Editing a Nanobody Against a DUF6894 Protein

The target is a DUF6894 domain-containing protein from Lichenibacterium: MPRYYFDIYDNENLFQDDYGIELESLYAARDQAIALLPDVARDVLPDGDHHTFKAVVKCRERRVRYVVSLTLDGAWVEPPTYAEGEPAPP

The starting binder is a nanobody, numbered sequentially along its chain: QVQLVESGGGLVQAGGSLRLSCAASGISLGGARTAWYRQDPGKQRALVARIRFFGRTDYDDSVKGRFTISRDNAKNTVHLQMNSLKPEDTAVYYCNAHLPYIGEDYWGQGTQVTVSS

The two are predicted to dock like this:
Amino acid sequence: MPRYYFDIYDNENLFQDDYGIELESLYAARDQAIALLPDVARDVLPDGDHHTFKAVVKCRERRVRYVVSLTLDGAWVEPPTYAEGEPAPP
Amino acid sequence: QVQLVESGGGLVQAGGSLRLSCAASGISLGGARTAWYRQDPGKQRALVARIRFFGRTDYDDSVKGRFTISRDNAKNTVHLQMNSLKPEDTAVYYCNAHLPYIGEDYWGQGTQVTVSS
């Protein structure tokens, strides 16, 4: 089976995959890249209002074949007052 | 084949130290949530310490300040430094890794830690 590598970003923080995994096809690798992002987000969040989580699929020669992102952008519609307290830290 | 192998357990007197090691093969721990769990007889495994994706660490309140989790990406290992050991730290300790691009948890066979007083 072909081997694919999954580099994972949270904003500028990078994990570079040196081991990879054998998958049946490039389509399987794409689906895996999409599926991994919610798992990463669940582990990292909550941590502020802004994250772009990105997965980059590379083939055996380390050429990029697919890129997918999941973006969190939160904003106060109206800032909290002192009576409502400060937001909890991440 | 993915495999996690723990080592470093044993018998130690209260106040002593142990360093647990977990060596991984078939996966990269650098992109994993890695953790140590403990299991008491008849109970579910309980989290002791964890390294999240991108390196933040969590500890159970009972071990804060005494235990340190670390990861050596070059050797593909995760460690638990256990200091100021107490008899209540006696348990089987398991290495755990979760890789998002596999979607599965991997477990070692466990290593016994016994703290005598």
């Amino acid at each position: 089976m072909p081997r694919y590598y999954f580099d994972i970003y949270d904003n500028e923080n990078l994990f570079q995959d040196d081991y990879g995994i054998e998958l049946e096809s490039l389509y399987a690798a794409r689906d895996q890249a999409i599926a991994l992002l919610p798992d990463v987000a669940r582990d990292v969040l909550p941590d502020g209002d802004h994250h772009t989580f990105k997965a980059v699929v590379k083939c055996r020669e380390r050429r990029v074949r697919y890129v997918v992102s999941l973006t969190l952008d939160g904003a106060w519609v109206e800032p909290p007052t002192y009576a409502e307290g400060e937001p909890a830290p991440p | 084949q993915v495999q996690l192998v723990e080592s470093g357990g044993g018998l130690v007197q209260a106040g002593g130290s142990l360093r647990l090691s977990c060596a991984a093969s078939g996966i990269s721990l650098g992109g994993a949530r890695t953790a140590w769990y403990r299991q008491d007889p008849g109970k579910q495994r309980a989290l002791v310490a964890r390294i999240r994706f991108f390196g933040r660490t969590d500890y159970d309140d009972s071990v804060k300040g005494r235990f340190t989790i670390s990861r050596d990406n070059a050797k593909n290992t995760v460690h638990l430094q256990m200091n100021s050991l107490k008899p209540e730290d006696t348990a089987v300790y398991y290495c755990n890794a979760h890789l998002p691009y596999i979607g599965e948890d991997y477990w070692g066979q466990g290593t016994q830690v016994t703290v005598s007083s």

All structures and outcomes here are computed predictions rather than measurements.

The first mutant changes histidine 98 to aspartate and tyrosine 101 to tryptophan, both in CDR3. The binder's predicted hold on the target loosens. Trp101 keeps the tyrosine's contacts and adds the target's Ile8, but position 98 loses its hydrogen bond to the target's Asp39. Facing one carboxylate with another is a plausible cost.

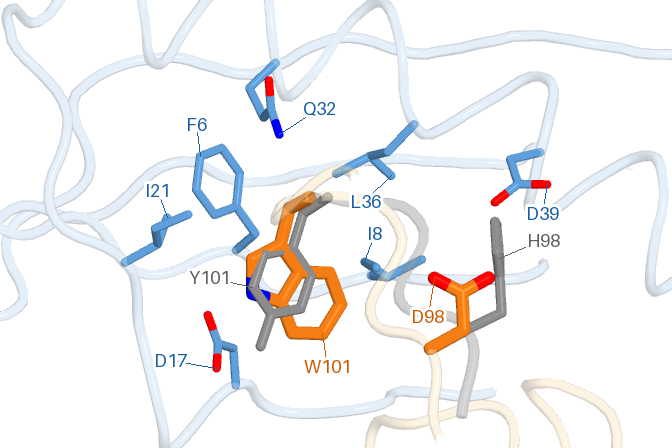
Tyrosine 101 to tryptophan and histidine 98 to aspartate, with old side chains gray, new ones orange, and target residues, including Ile8 and Asp39, blue. Dashes in these pictures mark polar contacts in a single prediction; a bond that most other predictions lack is treated as absent in the text.

Changing arginine 52 to glycine in CDR2 and tyrosine 101 to asparagine should make binding weaker, by prediction. The mutant cannot be placed reliably. Glycine removes a side chain that hydrogen-bonded to the backbone of the target's Asp43, and small, polar asparagine seems ill suited to the target's greasy Phe6, Ile21 and Leu36.

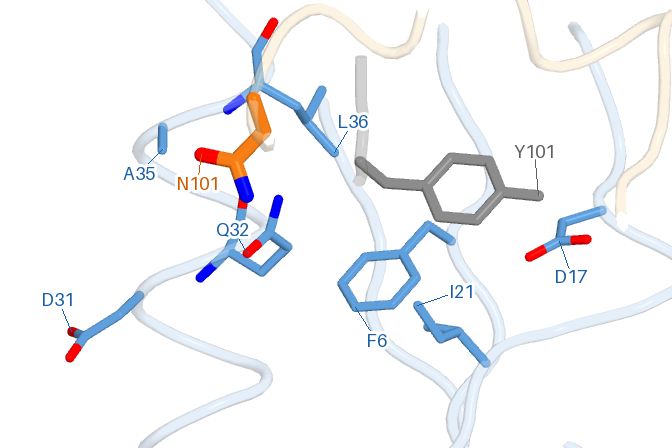
Tyrosine 101 to asparagine, laid onto the earlier pose beside the target's Phe6, Ile21 and Leu36.

With phenylalanine 54 to leucine and arginine 56 to phenylalanine in CDR2, predicted binding goes down sharply. No dependable pose emerges. In the current lead, Phe54 lies against the target's Ile8, Tyr9, Asp10, Asn13 and Val44, while Arg56 hydrogen-bonds to the Val44 backbone. Losing either the broad ring or that bond could be responsible.

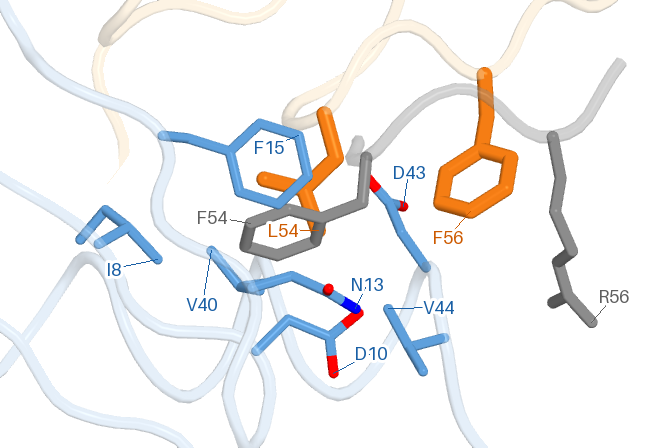
Phenylalanine 54 to leucine and arginine 56 to phenylalanine, near the target's Ile8, Asn13 and Val44.

With histidine 98 to tyrosine and tyrosine 101 to isoleucine, the modelled hold tightens. Tyr98 preserves the hydrogen bond to the target's Asp39 and also rests against it. Ile101 gives up the target's Leu36 but reaches Ile8 and Phe15, suggesting that a branched hydrocarbon suits this patch. The credit cannot be divided, and both edits enter the current lead.

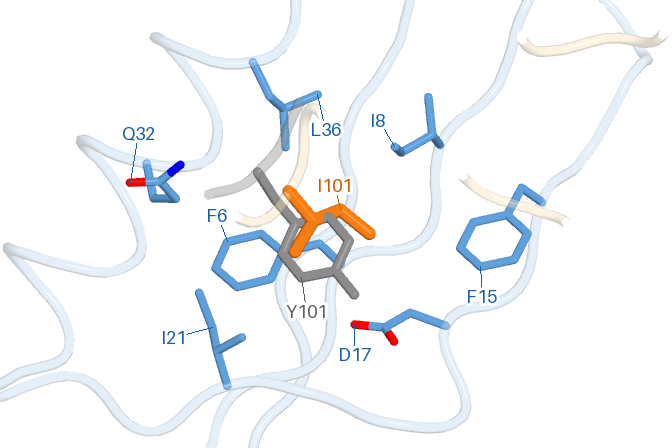
Tyrosine 101 to isoleucine, among the target's Phe6, Ile8, Phe15 and Ile21.

Changing isoleucine 101 to lysine and isoleucine 102 to tyrosine is expected to make binding much weaker. The pose becomes uncertain. Both isoleucines sat against the target's Ile21, and the probable difficulty is burying a charge at 101, accommodating a ring at 102, or both.

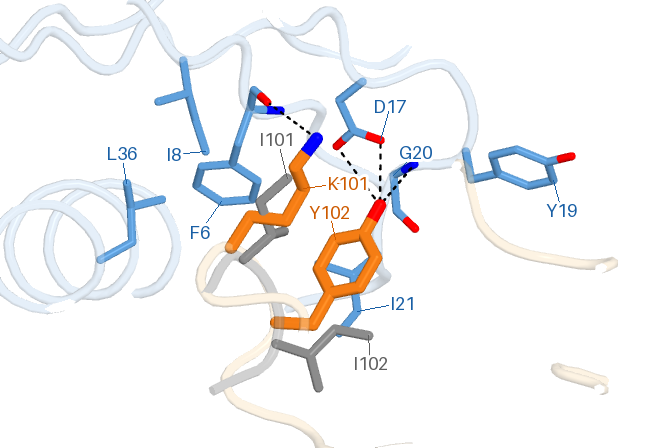
Isoleucine 101 to lysine and isoleucine 102 to tyrosine, near the target's Phe6 and Ile21.

With glycine 31 to leucine in CDR1, computed binding goes up greatly. Glycine only grazed the target's Phe15, whereas leucine packs against Ile8, Phe15 and Asp17, apparently covering hydrophobic surface left vacant. The binder's Ser28 gains a hydrogen bond to the target's Asp17, and its Arg33 gains one to the Asp39 backbone, although its Arg52 and Tyr98 each lose one. Leu31 joins the current lead.

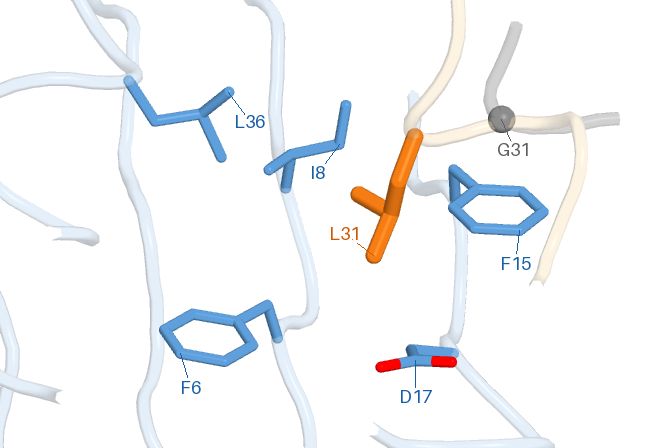
Glycine 31 to leucine, beside the target's Ile8, Phe15 and Asp17.

With isoleucine 101 to tryptophan, the predicted hold loosens greatly. In the current lead, Ile101 now touches the target's Phe6, Ile21, Gln32 and Leu36. Tryptophan retains only the latter two, and the binder's Arg33 loses the target's Asp39. The double ring seems too bulky to sit well here.

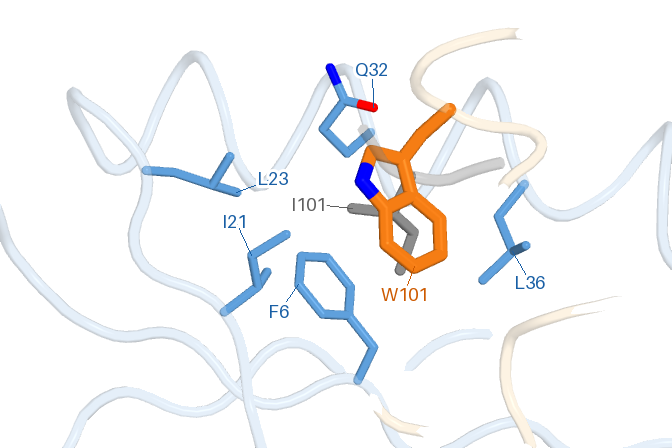
Isoleucine 101 to tryptophan, with the target's Phe6, Ile21, Gln32 and Leu36.

Changing phenylalanine 53 to isoleucine in CDR2 and leucine 99 to tyrosine in CDR3 should make modelled binding far weaker. Phe53 spans the target's strand residue Ile8 and helical Leu36, Asp39, Val40 and Asp43, but isoleucine reaches only Val40 and Asp43. Tyr99 gains packing on the target's Ile21 while the binder's Ile101 loses it. The shortened reach at 53 is a likely contributor.

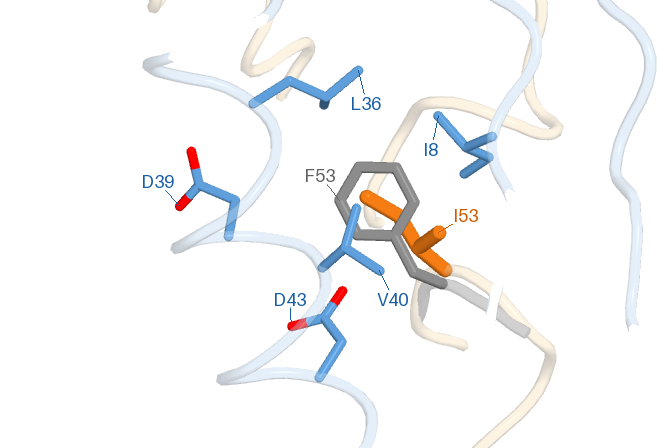
Phenylalanine 53 to isoleucine, with the target's Ile8, Leu36, Val40 and Asp43.

With arginine 52 to lysine and isoleucine 102 to leucine, predicted binding goes up. Lys52 still lies against the target's Asp43, though without arginine's salt bridge, and Leu102 still meets the target's Ile21. The gain may be indirect, since the binder's Arg56 now packs on the target's Asp43 and Val44 and forms a salt bridge with Asp47. Both edits pass into the current lead.

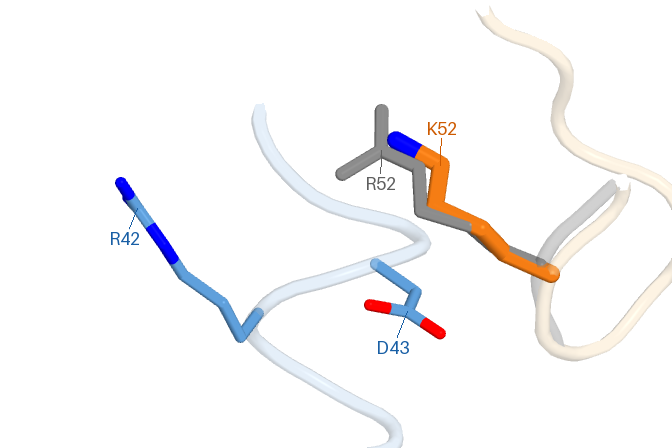
Arginine 52 to lysine, beside the target's Arg42 and Asp43.

With glycine 30 to tyrosine in CDR1 and arginine 56 to glutamate, the computed hold loosens markedly. Where glycine hardly touched, Tyr30 hydrogen-bonds to the target's backbone at Phe6, Phe15 and Asp17, but the binder's Leu31 loses the latter two. Glu56 forfeits the salt bridge to the target's Asp47 and brings negative charge to an acidic region. These losses apparently outweigh the new bonds.

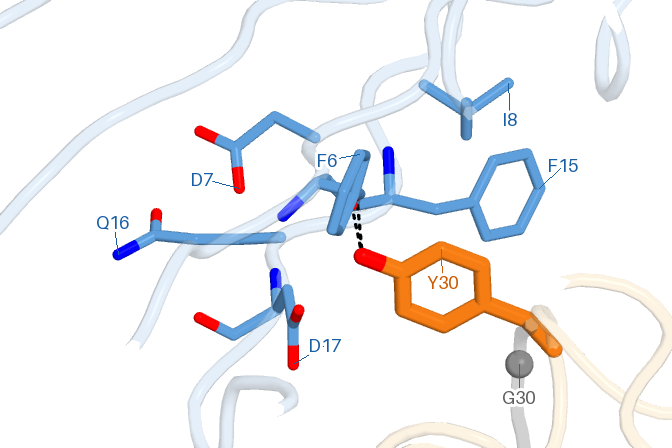
Glycine 30 to tyrosine, with the target's Phe6, Phe15 and Asp17.

Changing lysine 52 to asparagine and leucine 102 to methionine is predicted to make binding much weaker. Asn52 still touches the target's Asp43 but offers it no positive charge. Met102 only brushes the target's Ile21, and the binder's Leu31 and Phe53 both slip off the target's Ile8. This mutant alone cannot separate the two edits.

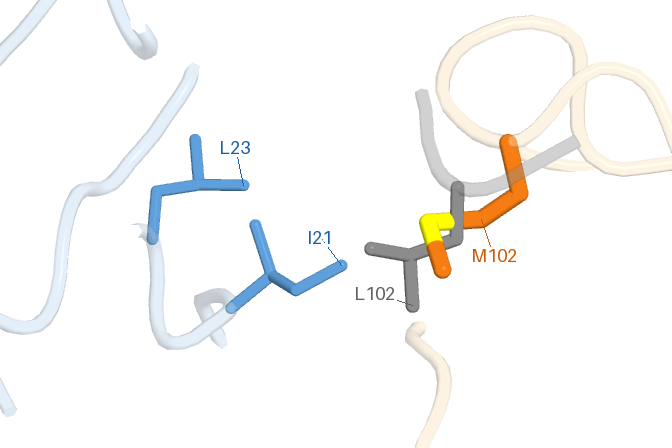
Leucine 102 to methionine, near the target's Ile21 and Leu23.

With glycine 30 to lysine and lysine 52 to asparagine, expected binding goes down steeply. No trustworthy pose is available to explain it. The charge beside the target's Asp43 is again removed, and a long side chain at 30 might crowd the binder's CDR1 near the target's Phe15.

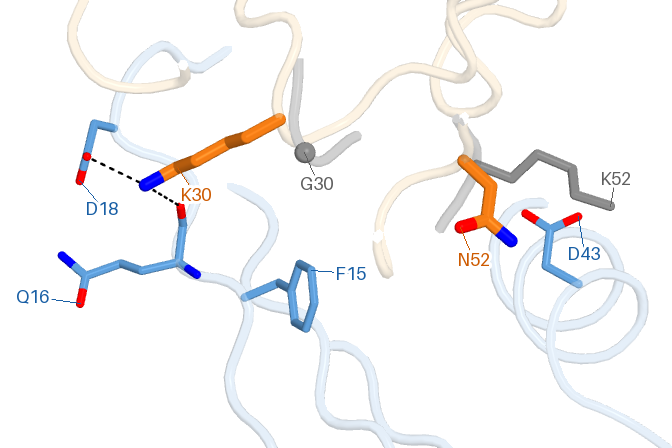
Glycine 30 to lysine and lysine 52 to asparagine, with the target's Phe15, Gln16 and Asp43.

With glycine 30 to aspartate and isoleucine 101 to valine, the modelled hold loosens greatly. Valine, one carbon shorter, no longer reaches the target's Phe6. Asp30 makes only glancing contact, and the binder's Ser28, Leu31 and framework Asn73 all lose the target's Phe15. Both edits plausibly erode the hydrophobic packing.

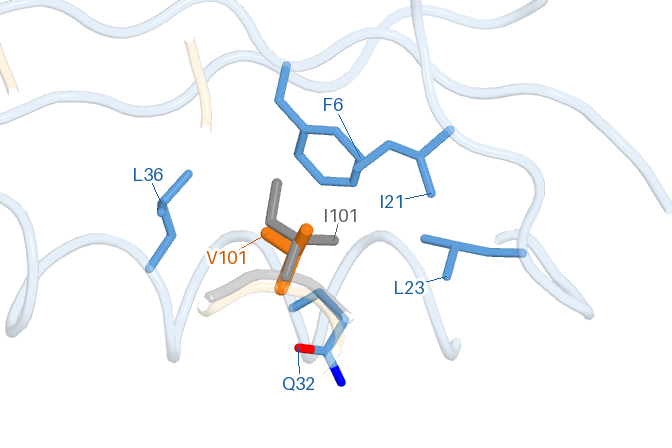
Isoleucine 101 to valine, with the target's Phe6, Ile21 and Leu36.

Changing leucine 102 to methionine alone should leave predicted binding about the same. Methionine, similarly sized and nonpolar, packs on the target's Ile21 as leucine does, and the current lead keeps Leu102. This points to Asn52, alone or in combination, as the source of the loss when it accompanied Met102.

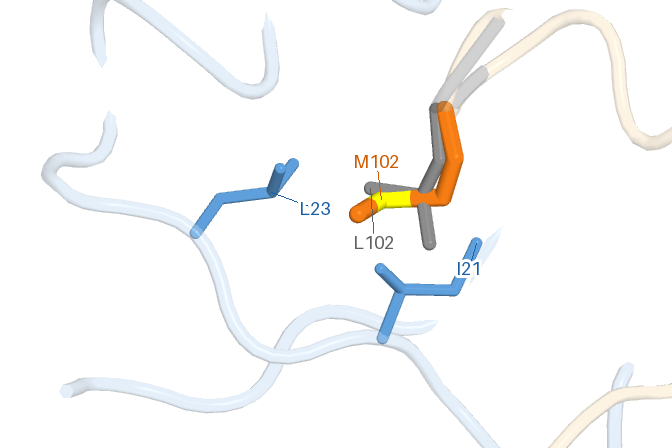
Leucine 102 to methionine, with the target's Ile21 and Leu23.

With isoleucine 27 to lysine in CDR1 and leucine 102 to isoleucine, computed binding goes down sharply. Lys27 packs on the target's Tyr19, which isoleucine scarcely met, but it approaches the like-charged Arg3 of the target. The binder's Ser28 also loses the target's Phe15 and Asp17. Since Ile102 keeps its contact with the target's Ile21, repulsion at 27 is a reasonable suspect.

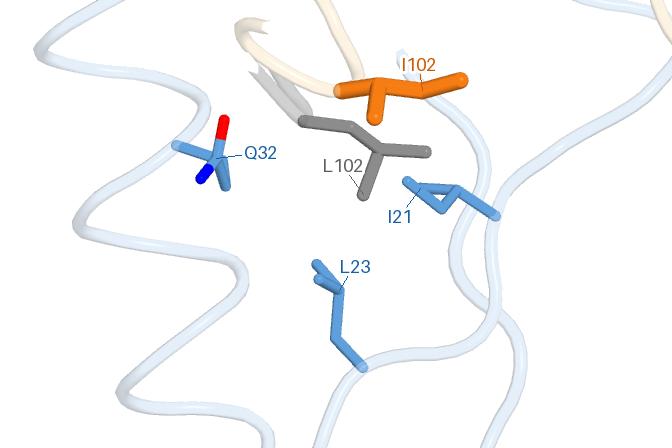
Leucine 102 to isoleucine, near the target's Ile21, Leu23 and Gln32.

With leucine 31 to methionine and proline 100 to lysine in CDR3, the predicted hold loosens. Met31 keeps leucine's contacts and adds the target's Phe6. Lys100 adds a salt bridge to the target's Asp39, although the binder's Arg33 stops packing there. The contacts do not readily explain the decline, but proline's rigidity may matter.

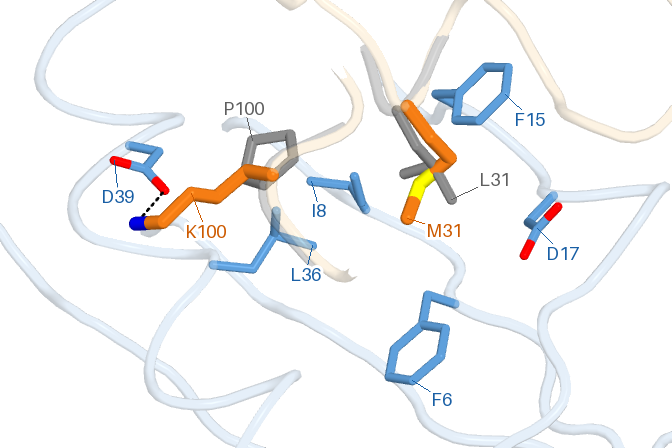
Leucine 31 to methionine and proline 100 to lysine, with the target's Phe6, Phe15 and Asp39.

Changing isoleucine 101 to phenylalanine and leucine 102 to glutamate is expected to make binding weaker. Phe101 meets the same target residues as isoleucine, but Glu102 has no lasting contact, and the binder's Leu99 also leaves the target's Ile21. A carboxylate beside that nonpolar residue is the likelier cause.

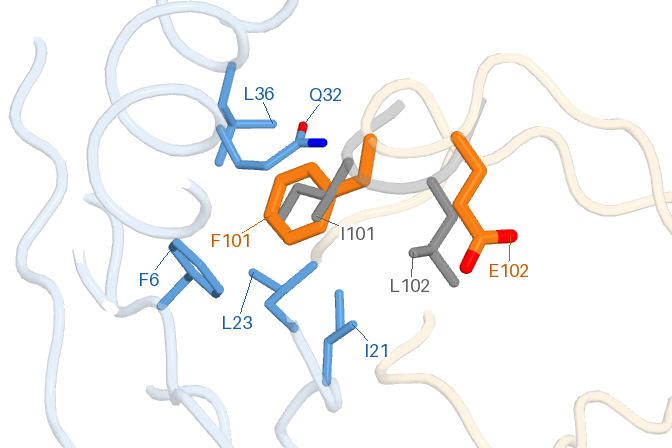
Isoleucine 101 to phenylalanine and leucine 102 to glutamate, with the target's Phe6, Ile21 and Leu36.

The best design overall carries Leu31, Lys52, Tyr98, Ile101 and Leu102. It is predicted to bind far better than the starting nanobody, with a confidently modelled interface. Its sequence is: QVQLVESGGGLVQAGGSLRLSCAASGISLGLARTAWYRQDPGKQRALVARIKFFGRTDYDDSVKGRFTISRDNAKNTVHLQMNSLKPEDTAVYYCNAYLPILGEDYWGQGTQVTVSS

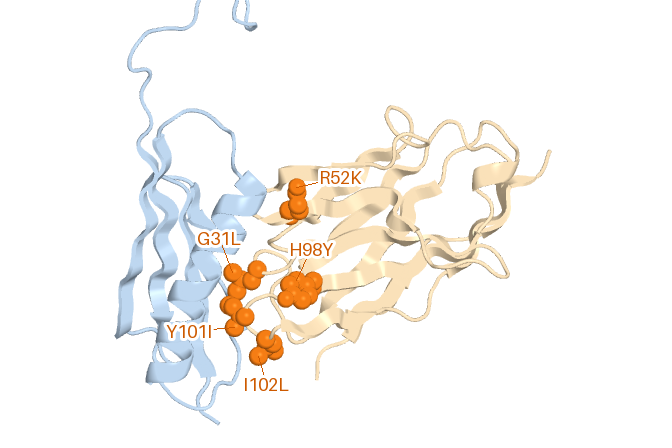
The whole final complex, with the target pale blue, the binder pale orange, and side chains that differ from the start as orange spheres.

The predictions favor well-fitted hydrophobic side chains over the target's nonpolar surface. The clearest case is the binder's Leu31, against the target's Ile8 and Phe15. The binder's Phe53 and Phe54 bridge the target's strands and helix, while its Ile101 and Leu102 cover the patch around the target's Ile21. Methionine also serves at 102.

Along the target's acidic Asp39, Asp43 and Asp47, the predictions favor keeping the binder's positive Arg33, Lys52 and Arg56. They also favor retaining its Gly30, its Pro100 and the hydrogen bond from its Ser28 to the target's Asp17.

They disfavor tryptophan at binder position 101. With less certainty, because the edits came in pairs, they disfavor small or polar residues at 101, smaller side chains at 53 and 54, loss of charge at 52, acids at 56, 98 or 102, and lysine at 27. Added contacts are a poor guide when the neighbors lose theirs.